# Nanobody substitutions against a 4-oxalocrotonate tautomerase-like protein

The target is a 4-oxalocrotonate tautomerase-like domain-containing protein from Streptomycetaceae.

Target sequence: MPHIHIRHYPRDFTAEQLRAIDEAVTAAVTKTFATGEDTVSISVEPVSPEDWEAQVLSEIAARPDLLVKRPGYLNES

Starting nanobody, numbered sequentially: QVQLQESGGGLVQPGGSLRLSCAASGSTSSVVMYGWYRQPPGKQREWVATIFRNGNTEYADSVKGRFAISRDNAKNTVYLQMNDLKPEDTAVYYCNAGRLTGSSWGQGTQVTVSS

Structure prediction before any mutation:
């Protein structure tokens, strides 16, 4: 029963774009989990940039062991 | 401890241009993103633009195509080039520096777009 929560910088998605997200993410998750598509839930939430640190960066900092992919802007320059 | 100082605000006519600067000092190597925000008279502060440490940028829809955020790493300075300015762009503009452990704000610079 995987749940995927996508948080992102503000932008509007059309229904077609949301469907494309659903199709791609559901396919990747069902393949890896060896589970049916009906077990997958996906939520898409815009996050105010002012709140990005408190909501997104704080989670990465608190549980770096859970981070599968590190965004490029967190890499040391 | 990151300190931010904005400059470049002023009075400009509609259709004009301004370039804002945000000079960063202190522990700037810990900053992962810089942002510009603005507070119009009598309204809540709103996001304008962000530049990430890797060079990626994001813009609010209201300024997309008219404003450009950039950074000079050698000078530790972030810029906001504002073109085709409109009366609704009138606000105090704030620079913000985001870190994993917190954020820092500048004091703000006034931009007034009036004929």
């Amino acid at each position: 029963m995987p749940h995927i929560h996508i948080r992102h910088y503000p932008r509007d998605f059309t229904a077609e774009q949301l469907r494309a997200i659903d199709e791609a993410v559901t396919a990747a998750v069902t393949k890896t989990f060896a589970t049916g598509e009906d077990t997958v839930s996906i939520s898409v939430e815009p996050v105010s940039p002012e709140d990005w640190e408190a909501q997104v960066l704080s989670e990465i900092a608190a549980r770096p062991d859970l981070l599968v992919k590190r965004p490029g802007y967190l890499n040391e320059s | 401890q990151v300190q931010l100082q904005e400059s470049g605000g002023g009075l400009v006519q509609p259709g004009g241009s301004l370039r804002l600067s945000c000079a960063a000092s202190g522990s700037t190597s810990s900053v992962v993103m810089y942002g510009w925000y603005r507070q119009p008279p009598g309204k809540q502060r709103e996001w304008v633009a962000t530049i990430f440490r890797n060079g990626n940028t994001e813009y609010a829809d209201s300024v997309k195509g008219r404003f450009a955020i950039s950074r000079d790493n050698a000078k530790n300075t972030v810029y906001l080039q504002m073109n085709d300015l409109k009366p609704e762009d009138t606000a105090v503009y704030y620079c913000n520096a985001g870190r994993l452990t917190g954020s820092s704000w500048g004091q703000g610079t006034q931009v007034t777009v009036s004929s």

All structures and outcomes here are computed predictions, and none has been checked by experiment.

## Step 1: M33->L / N54->D / R99->T

In the binder, M33 (CDR1) rests against target W52, L57 and Y73, N54 (CDR2) lies on target G72 and Y73, and R99 (CDR3) grazes target E53 and L57. What happens with leucine, aspartate and threonine in their places?

Prediction: The modelled interface improves, and all three substitutions are carried forward. L33 now leans on target E53, while D54 and T99 keep their predecessors' contacts. These contacts do not explain the gain, and no single substitution can be credited.

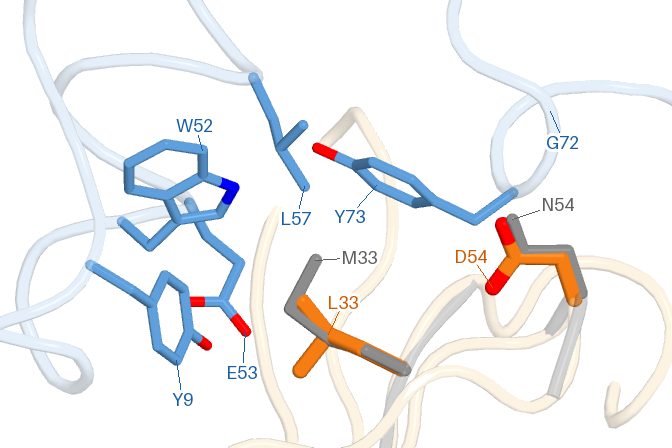
M33->L and N54->D, with old side chains gray, new ones orange and target residues, including W52, E53 and Y73, blue. Here and below, any dashes link polar atoms that lie close in one sampled model; the text counts only contacts that most of the models share.

## Step 2: G98->R / T99->R

In CDR3, G98 and T99 both brush target E53, and T99 also just reaches target L57. How do two arginines fare beside this glutamate?

Prediction: The effect is strongly negative, and the pair is dropped. No reliable binding pose emerges, so contacts cannot be read. Since the starting design accommodates R99, R98 is the likelier cause.

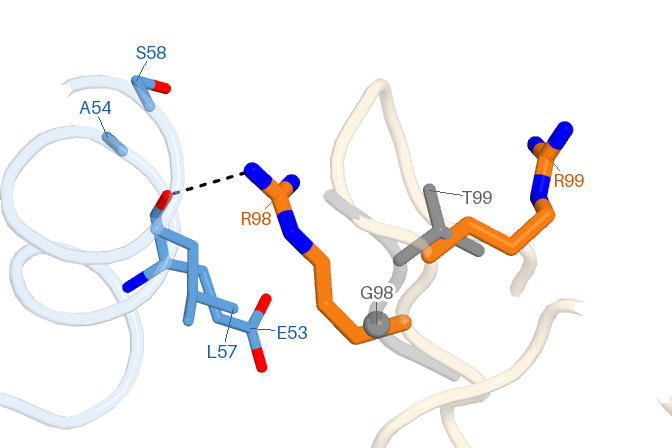
G98->R and T99->R beside target E53, A54, L57 and S58.

## Step 3: F52->W / R53->K / L100->D

In CDR2, F52 sits against target Y9 and Y73, and R53 hydrogen-bonds to the backbone of target Y73, L74 and N75. L100 in CDR3 touches target L74. What follows from a larger ring, a lysine and an aspartate?

Prediction: A large predicted loss follows, with no dependable pose, and the best design so far stands. Burying a charge against leucine may be costly, as may losing arginine's several hydrogen-bond donors.

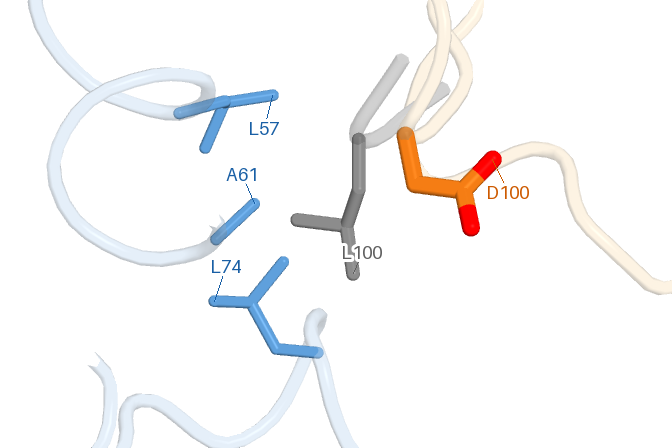
L100->D laid onto the earlier design's pose, near target L57, A61 and L74.

## Step 4: D54->Y / T99->F

Binder D54 lies against target G72 and Y73, while binder T99 skims target E53 and L57. What do aromatic rings do here?

Prediction: The modelled interface deteriorates, so neither is kept. Y54 adds packing on target S77 and hydrogen bonds to the N75 and S77 backbone, and binder L100 reaches target A61. F99 stays peripheral. Binder R53, however, loses its bond to target L74, suggesting that the added contacts come at a neighbour's expense.

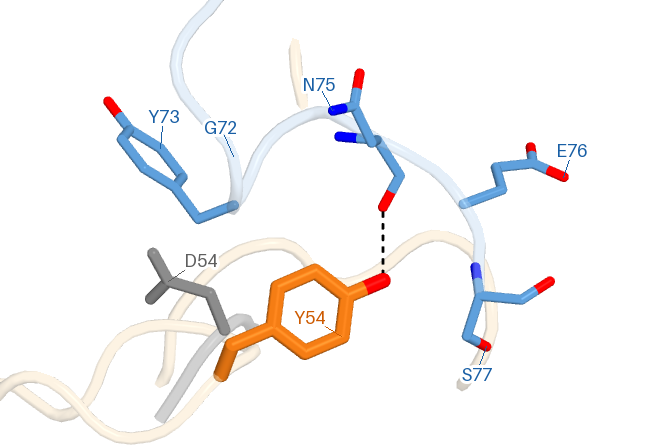
D54->Y with target G72, Y73, N75 and S77.

## Step 5: F52->K / R53->Y / D54->L

These three CDR2 residues all touch target Y73, with F52 also meeting target Y9 and R53 bonding to the target backbone. How does a run of lysine, tyrosine and leucine compare?

Prediction: The predicted effect is strongly negative, and the variant is discarded. It cannot be placed with confidence, plausibly because a charge replaces the ring that meets two tyrosines while arginine's donors also disappear.

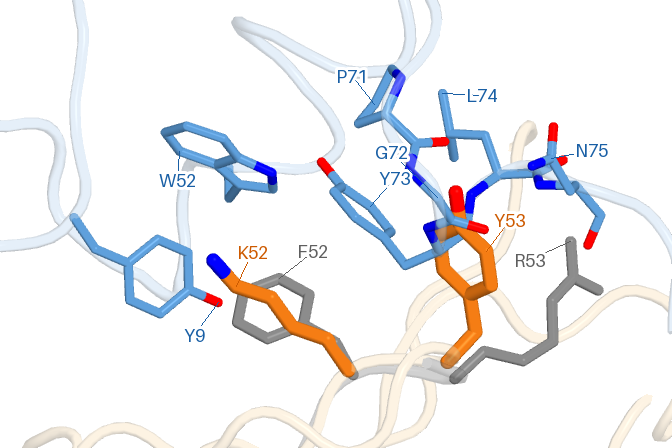
R53->Y and F52->K laid onto the earlier design's pose, near target Y9, Y73, L74 and N75.

## Step 6: G98->T / L100->M

Binder G98 has only a glancing contact with target E53, and binder L100 rests on target L74. What comes of threonine and methionine here?

Prediction: There is a predicted gain, making this the best design so far. T98 settles against target E53, which binder L33 releases, and M100 spans target L57, I60, A61 and L74. Flexible, unbranched methionine probably follows this hydrophobic patch better than leucine, though T98 may contribute too.

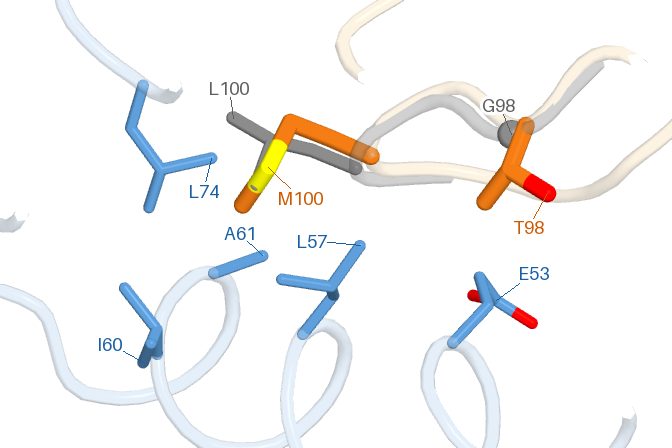
L100->M and G98->T with target E53, L57, I60, A61 and L74.

## Step 7: V32->I / R53->K / D54->N

V32 in CDR1 contacts target Y73 and L74. Binder R53 now bonds to the backbone of both and forms a salt bridge with target E76, while binder D54 bonds to the Y73 backbone. Do three conservative substitutions matter?

Prediction: The modelled interface deteriorates sharply, and none is retained. I32 keeps its packing and K53 the salt bridge, but the backbone bonds from binder positions 53 and 54 vanish. Binder M100 also loses target I60 and L74. Positive charge alone appears insufficient to replace arginine.

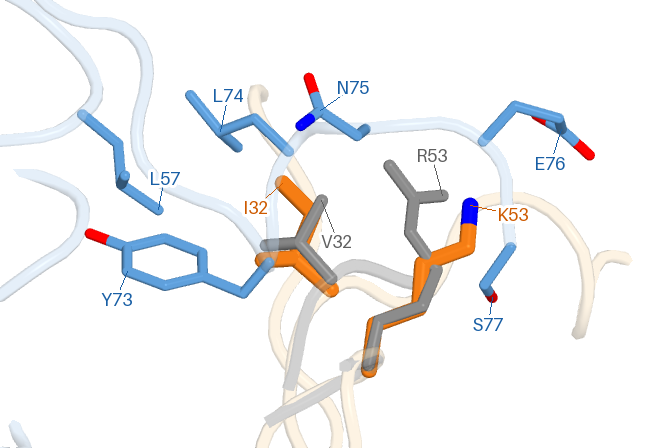
R53->K and V32->I near target Y73, L74 and E76.

## Step 8: T99->Q / M100->L / G102->S

In CDR3, M100 covers target L57, I60, A61 and L74, while T99 and G102 lightly touch target E53. What if leucine returns, with glutamine and serine nearby?

Prediction: The result is a predicted loss, and the set is dropped. The backbone of S102 bonds to target E53, binder Y37 gains a bond to the target P49 backbone, and Q99 remains marginal. L100 reaches only target A61 and L74, so reduced hydrophobic coverage may outweigh the new bonds.

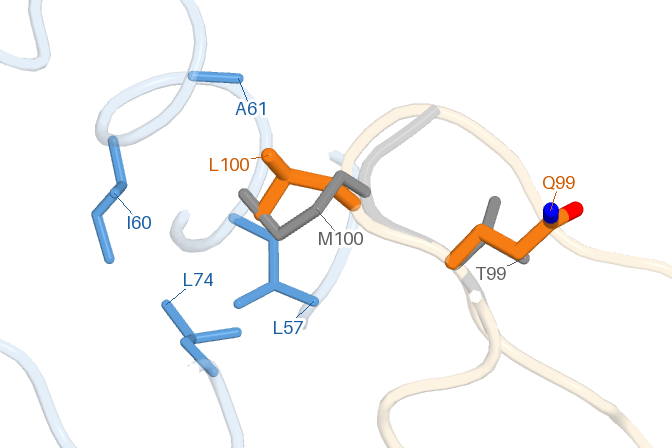
M100->L and T99->Q with target L57, I60, A61 and L74.

## Step 9: F52->P / R53->Q

Binder F52 meets target Y9 and Y73, and binder R53 engages target E76 and the backbone of Y73 and L74. How do proline and glutamine perform?

Prediction: A large predicted loss leaves the best design so far in place. No trustworthy pose is found. Proline removes the aromatic ring and may distort CDR2, while glutamine lacks arginine's reach and charge.

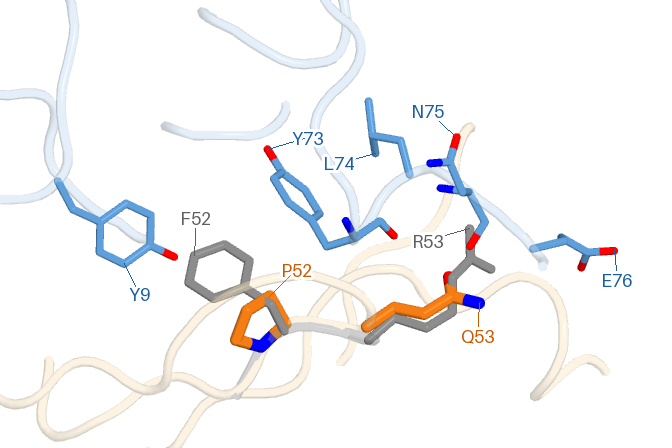
R53->Q and F52->P laid onto the earlier design's pose, near target Y9, Y73, L74 and E76.

## Step 10: S29->R / F52->A / D54->Q

S29 in CDR1 grazes target E76. Binder F52 contacts target Y9 and Y73, and binder D54 contacts target G72 and Y73. What is the effect of arginine, alanine and glutamine?

Prediction: The predicted effect is strongly negative, so none carries forward. R29 still only grazes E76. A52 loses target Y9, Q54 loses target Y73, binder R53 loses its backbone bonds, and binder W47 leaves target P10. The phenylalanine ring may help position the whole loop.

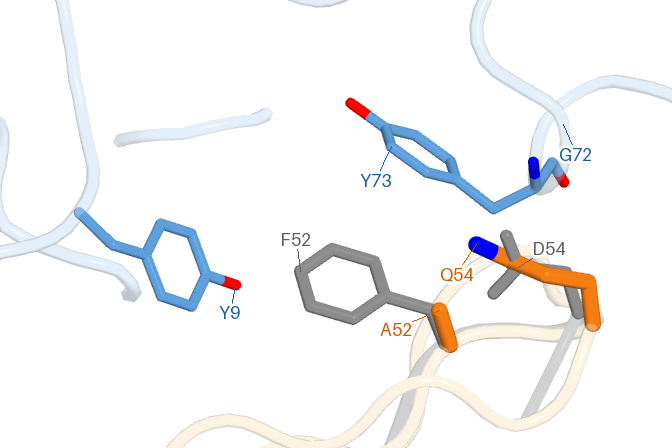
D54->Q and F52->A with target Y9, G72 and Y73.

## Step 11: T50->N / G102->R

T50 in CDR2 both touches and hydrogen-bonds to target Y9, and binder G102 brushes target E53. What happens with asparagine and arginine?

Prediction: The modelled interface deteriorates greatly, and both are set aside. Without a reliable pose the cause is uncertain: asparagine may fit Y9 poorly, or arginine may disturb a CDR3 shape that glycine allows.

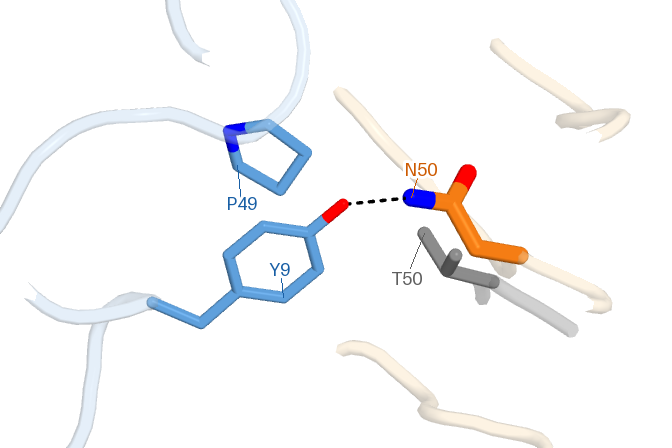
T50->N beside target Y9 and P49.

## Step 12: T98->M / S103->T

In CDR3, T98 rests on target E53, while S103 has no persistent target contact at this stage. What do methionine and threonine change?

Prediction: The predicted effect is positive, and both join the best design so far. M98 extends across target E50, W52 and E53, T103 hydrogen-bonds to E53, and binder Y37 gains a bond to the target P49 backbone. Broader packing and a polar anchor probably suit this helix, though their shares cannot be separated.

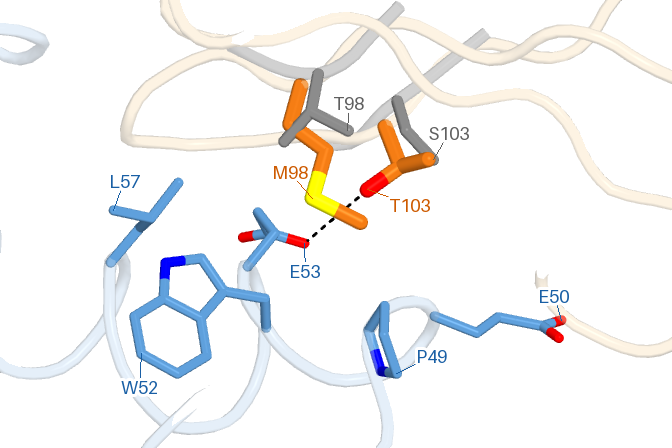
T98->M and S103->T with target P49, E50, W52 and E53.

## Step 13: L33->G / T103->V

Binder L33 now only skims target Y9 and W52, and binder T103 bonds to target E53. What if the first loses its side chain and the second trades its hydroxyl for a methyl?

Prediction: This brings a predicted loss and is not kept. G33 makes no lasting contact, and V103 touches E53 without the hydrogen bond. Binder M98 exchanges target E50 for L57. The missing hydroxyl may be responsible, even though the binder G102 backbone now bonds to E53.

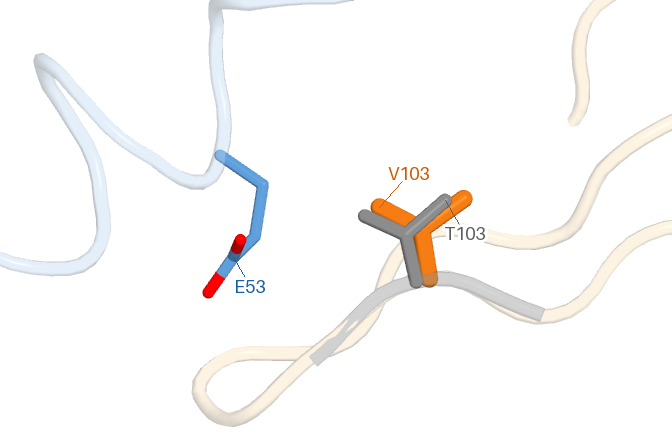
T103->V beside target E53.

## Step 14: T99->V / T103->I

Binder T99 sits at the fringe of target E53 and L57, while binder T103 hydrogen-bonds to E53. How do two branched hydrophobic residues compare?

Prediction: The modelled interface deteriorates, so both threonines stay. V99 remains peripheral, and I103 merely brushes target E50. Binder M98 gains target L57 and binder G102 again bonds to E53, apparently without making up for the threonine's bond.

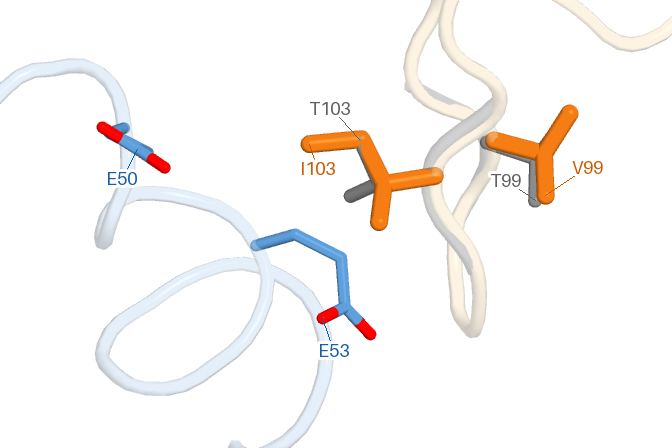
T103->I and T99->V with target E50 and E53.

## Step 15: D54->S / E58->Q

In CDR2, D54 lies on target G72 and Y73 and bonds to the latter's backbone, while E58 leans on target Y9. What does neutralizing both acids do?

Prediction: The predicted effect is negative, and both acids remain. Q58 keeps Y9, but S54 loses G72 and the backbone bond. That may outweigh the relief of a like-charge encounter between binder D61 and target D12.

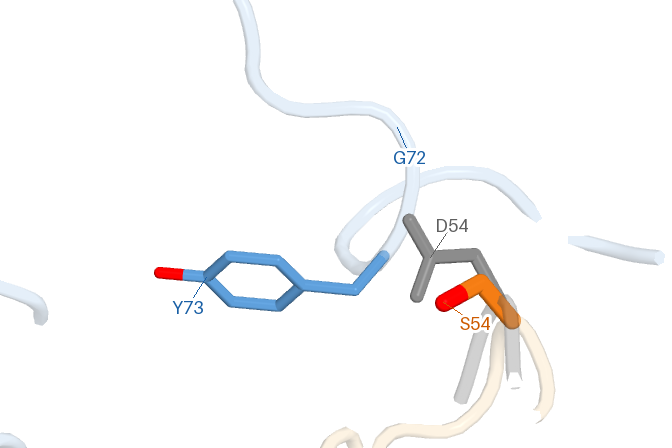
D54->S beside target G72 and Y73.

## Step 16: T50->Y / M98->K

Binder T50 bonds to target Y9, and binder M98 lies across target E50, W52 and E53. What comes of a tyrosine beside Y9 and a lysine near the glutamates?

Prediction: The predicted loss is large, and neither is adopted. No convincing pose results. Tyrosine may be too bulky, and lysine may be unable to replace methionine's nonpolar packing despite the nearby acids.

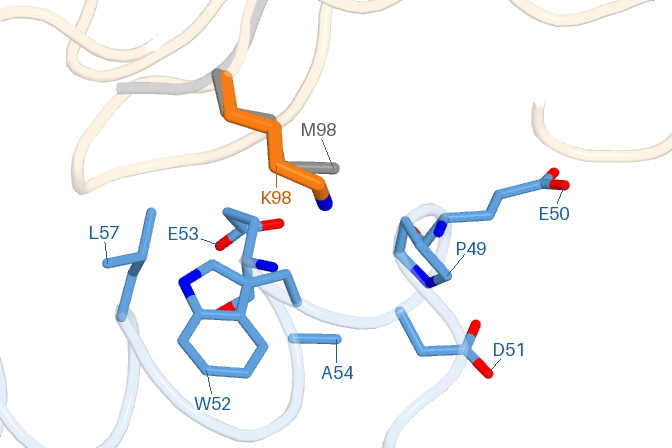
M98->K laid onto the earlier design's pose, near target E50, W52 and E53.

## What does this target want from a binder?

The overall best design comes from step 12 and carries M33->L / N54->D / G98->M / R99->T / L100->M / S103->T. It shows a large predicted gain over the start, with a confidently modelled interface.

Final sequence: QVQLQESGGGLVQPGGSLRLSCAASGSTSSVVLYGWYRQPPGKQREWVATIFRDGNTEYADSVKGRFAISRDNAKNTVYLQMNDLKPEDTAVYYCNAMTMTGTSWGQGTQVTVSS

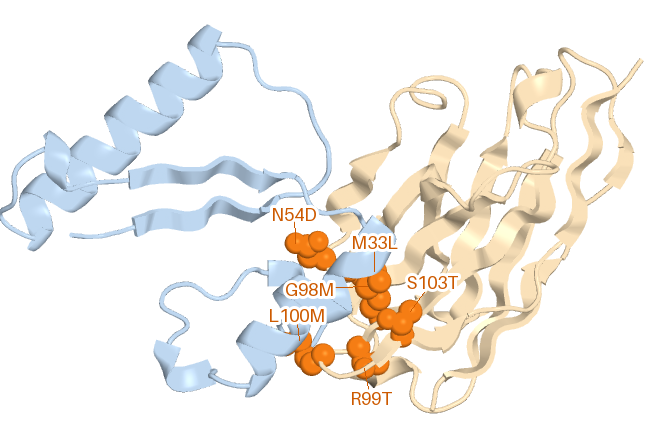
The final complex, with the target pale blue, the binder pale orange and side chains that differ from the start as orange spheres.

In CDR2, the predictions favor a small hydroxyl residue, T50, at target Y9, and phenylalanine at 52 against target Y9 and Y73. Binder R53 and D54 supply hydrogen bonds to the target backbone from Y73 to N75, while binder V32 adds hydrophobic contact with target Y73 and L74.

In CDR3, they favor flexible nonpolar side chains: M98 across target E50, W52 and E53, and M100 on target L57, I60, A61 and L74. Binder T103 provides a hydrogen bond to target E53. The framework, never varied here, meets target E50 through Y37, R45 and W105, and target Y9, P10 and P49 through W47.

The predictions disfavor variants that put a charge at binder position 98 or 100, remove the hydroxyl at 103, or replace T50, F52, R53 or D54, even conservatively. Because the substitutions always come in groups, each of these single-position preferences remains an inference.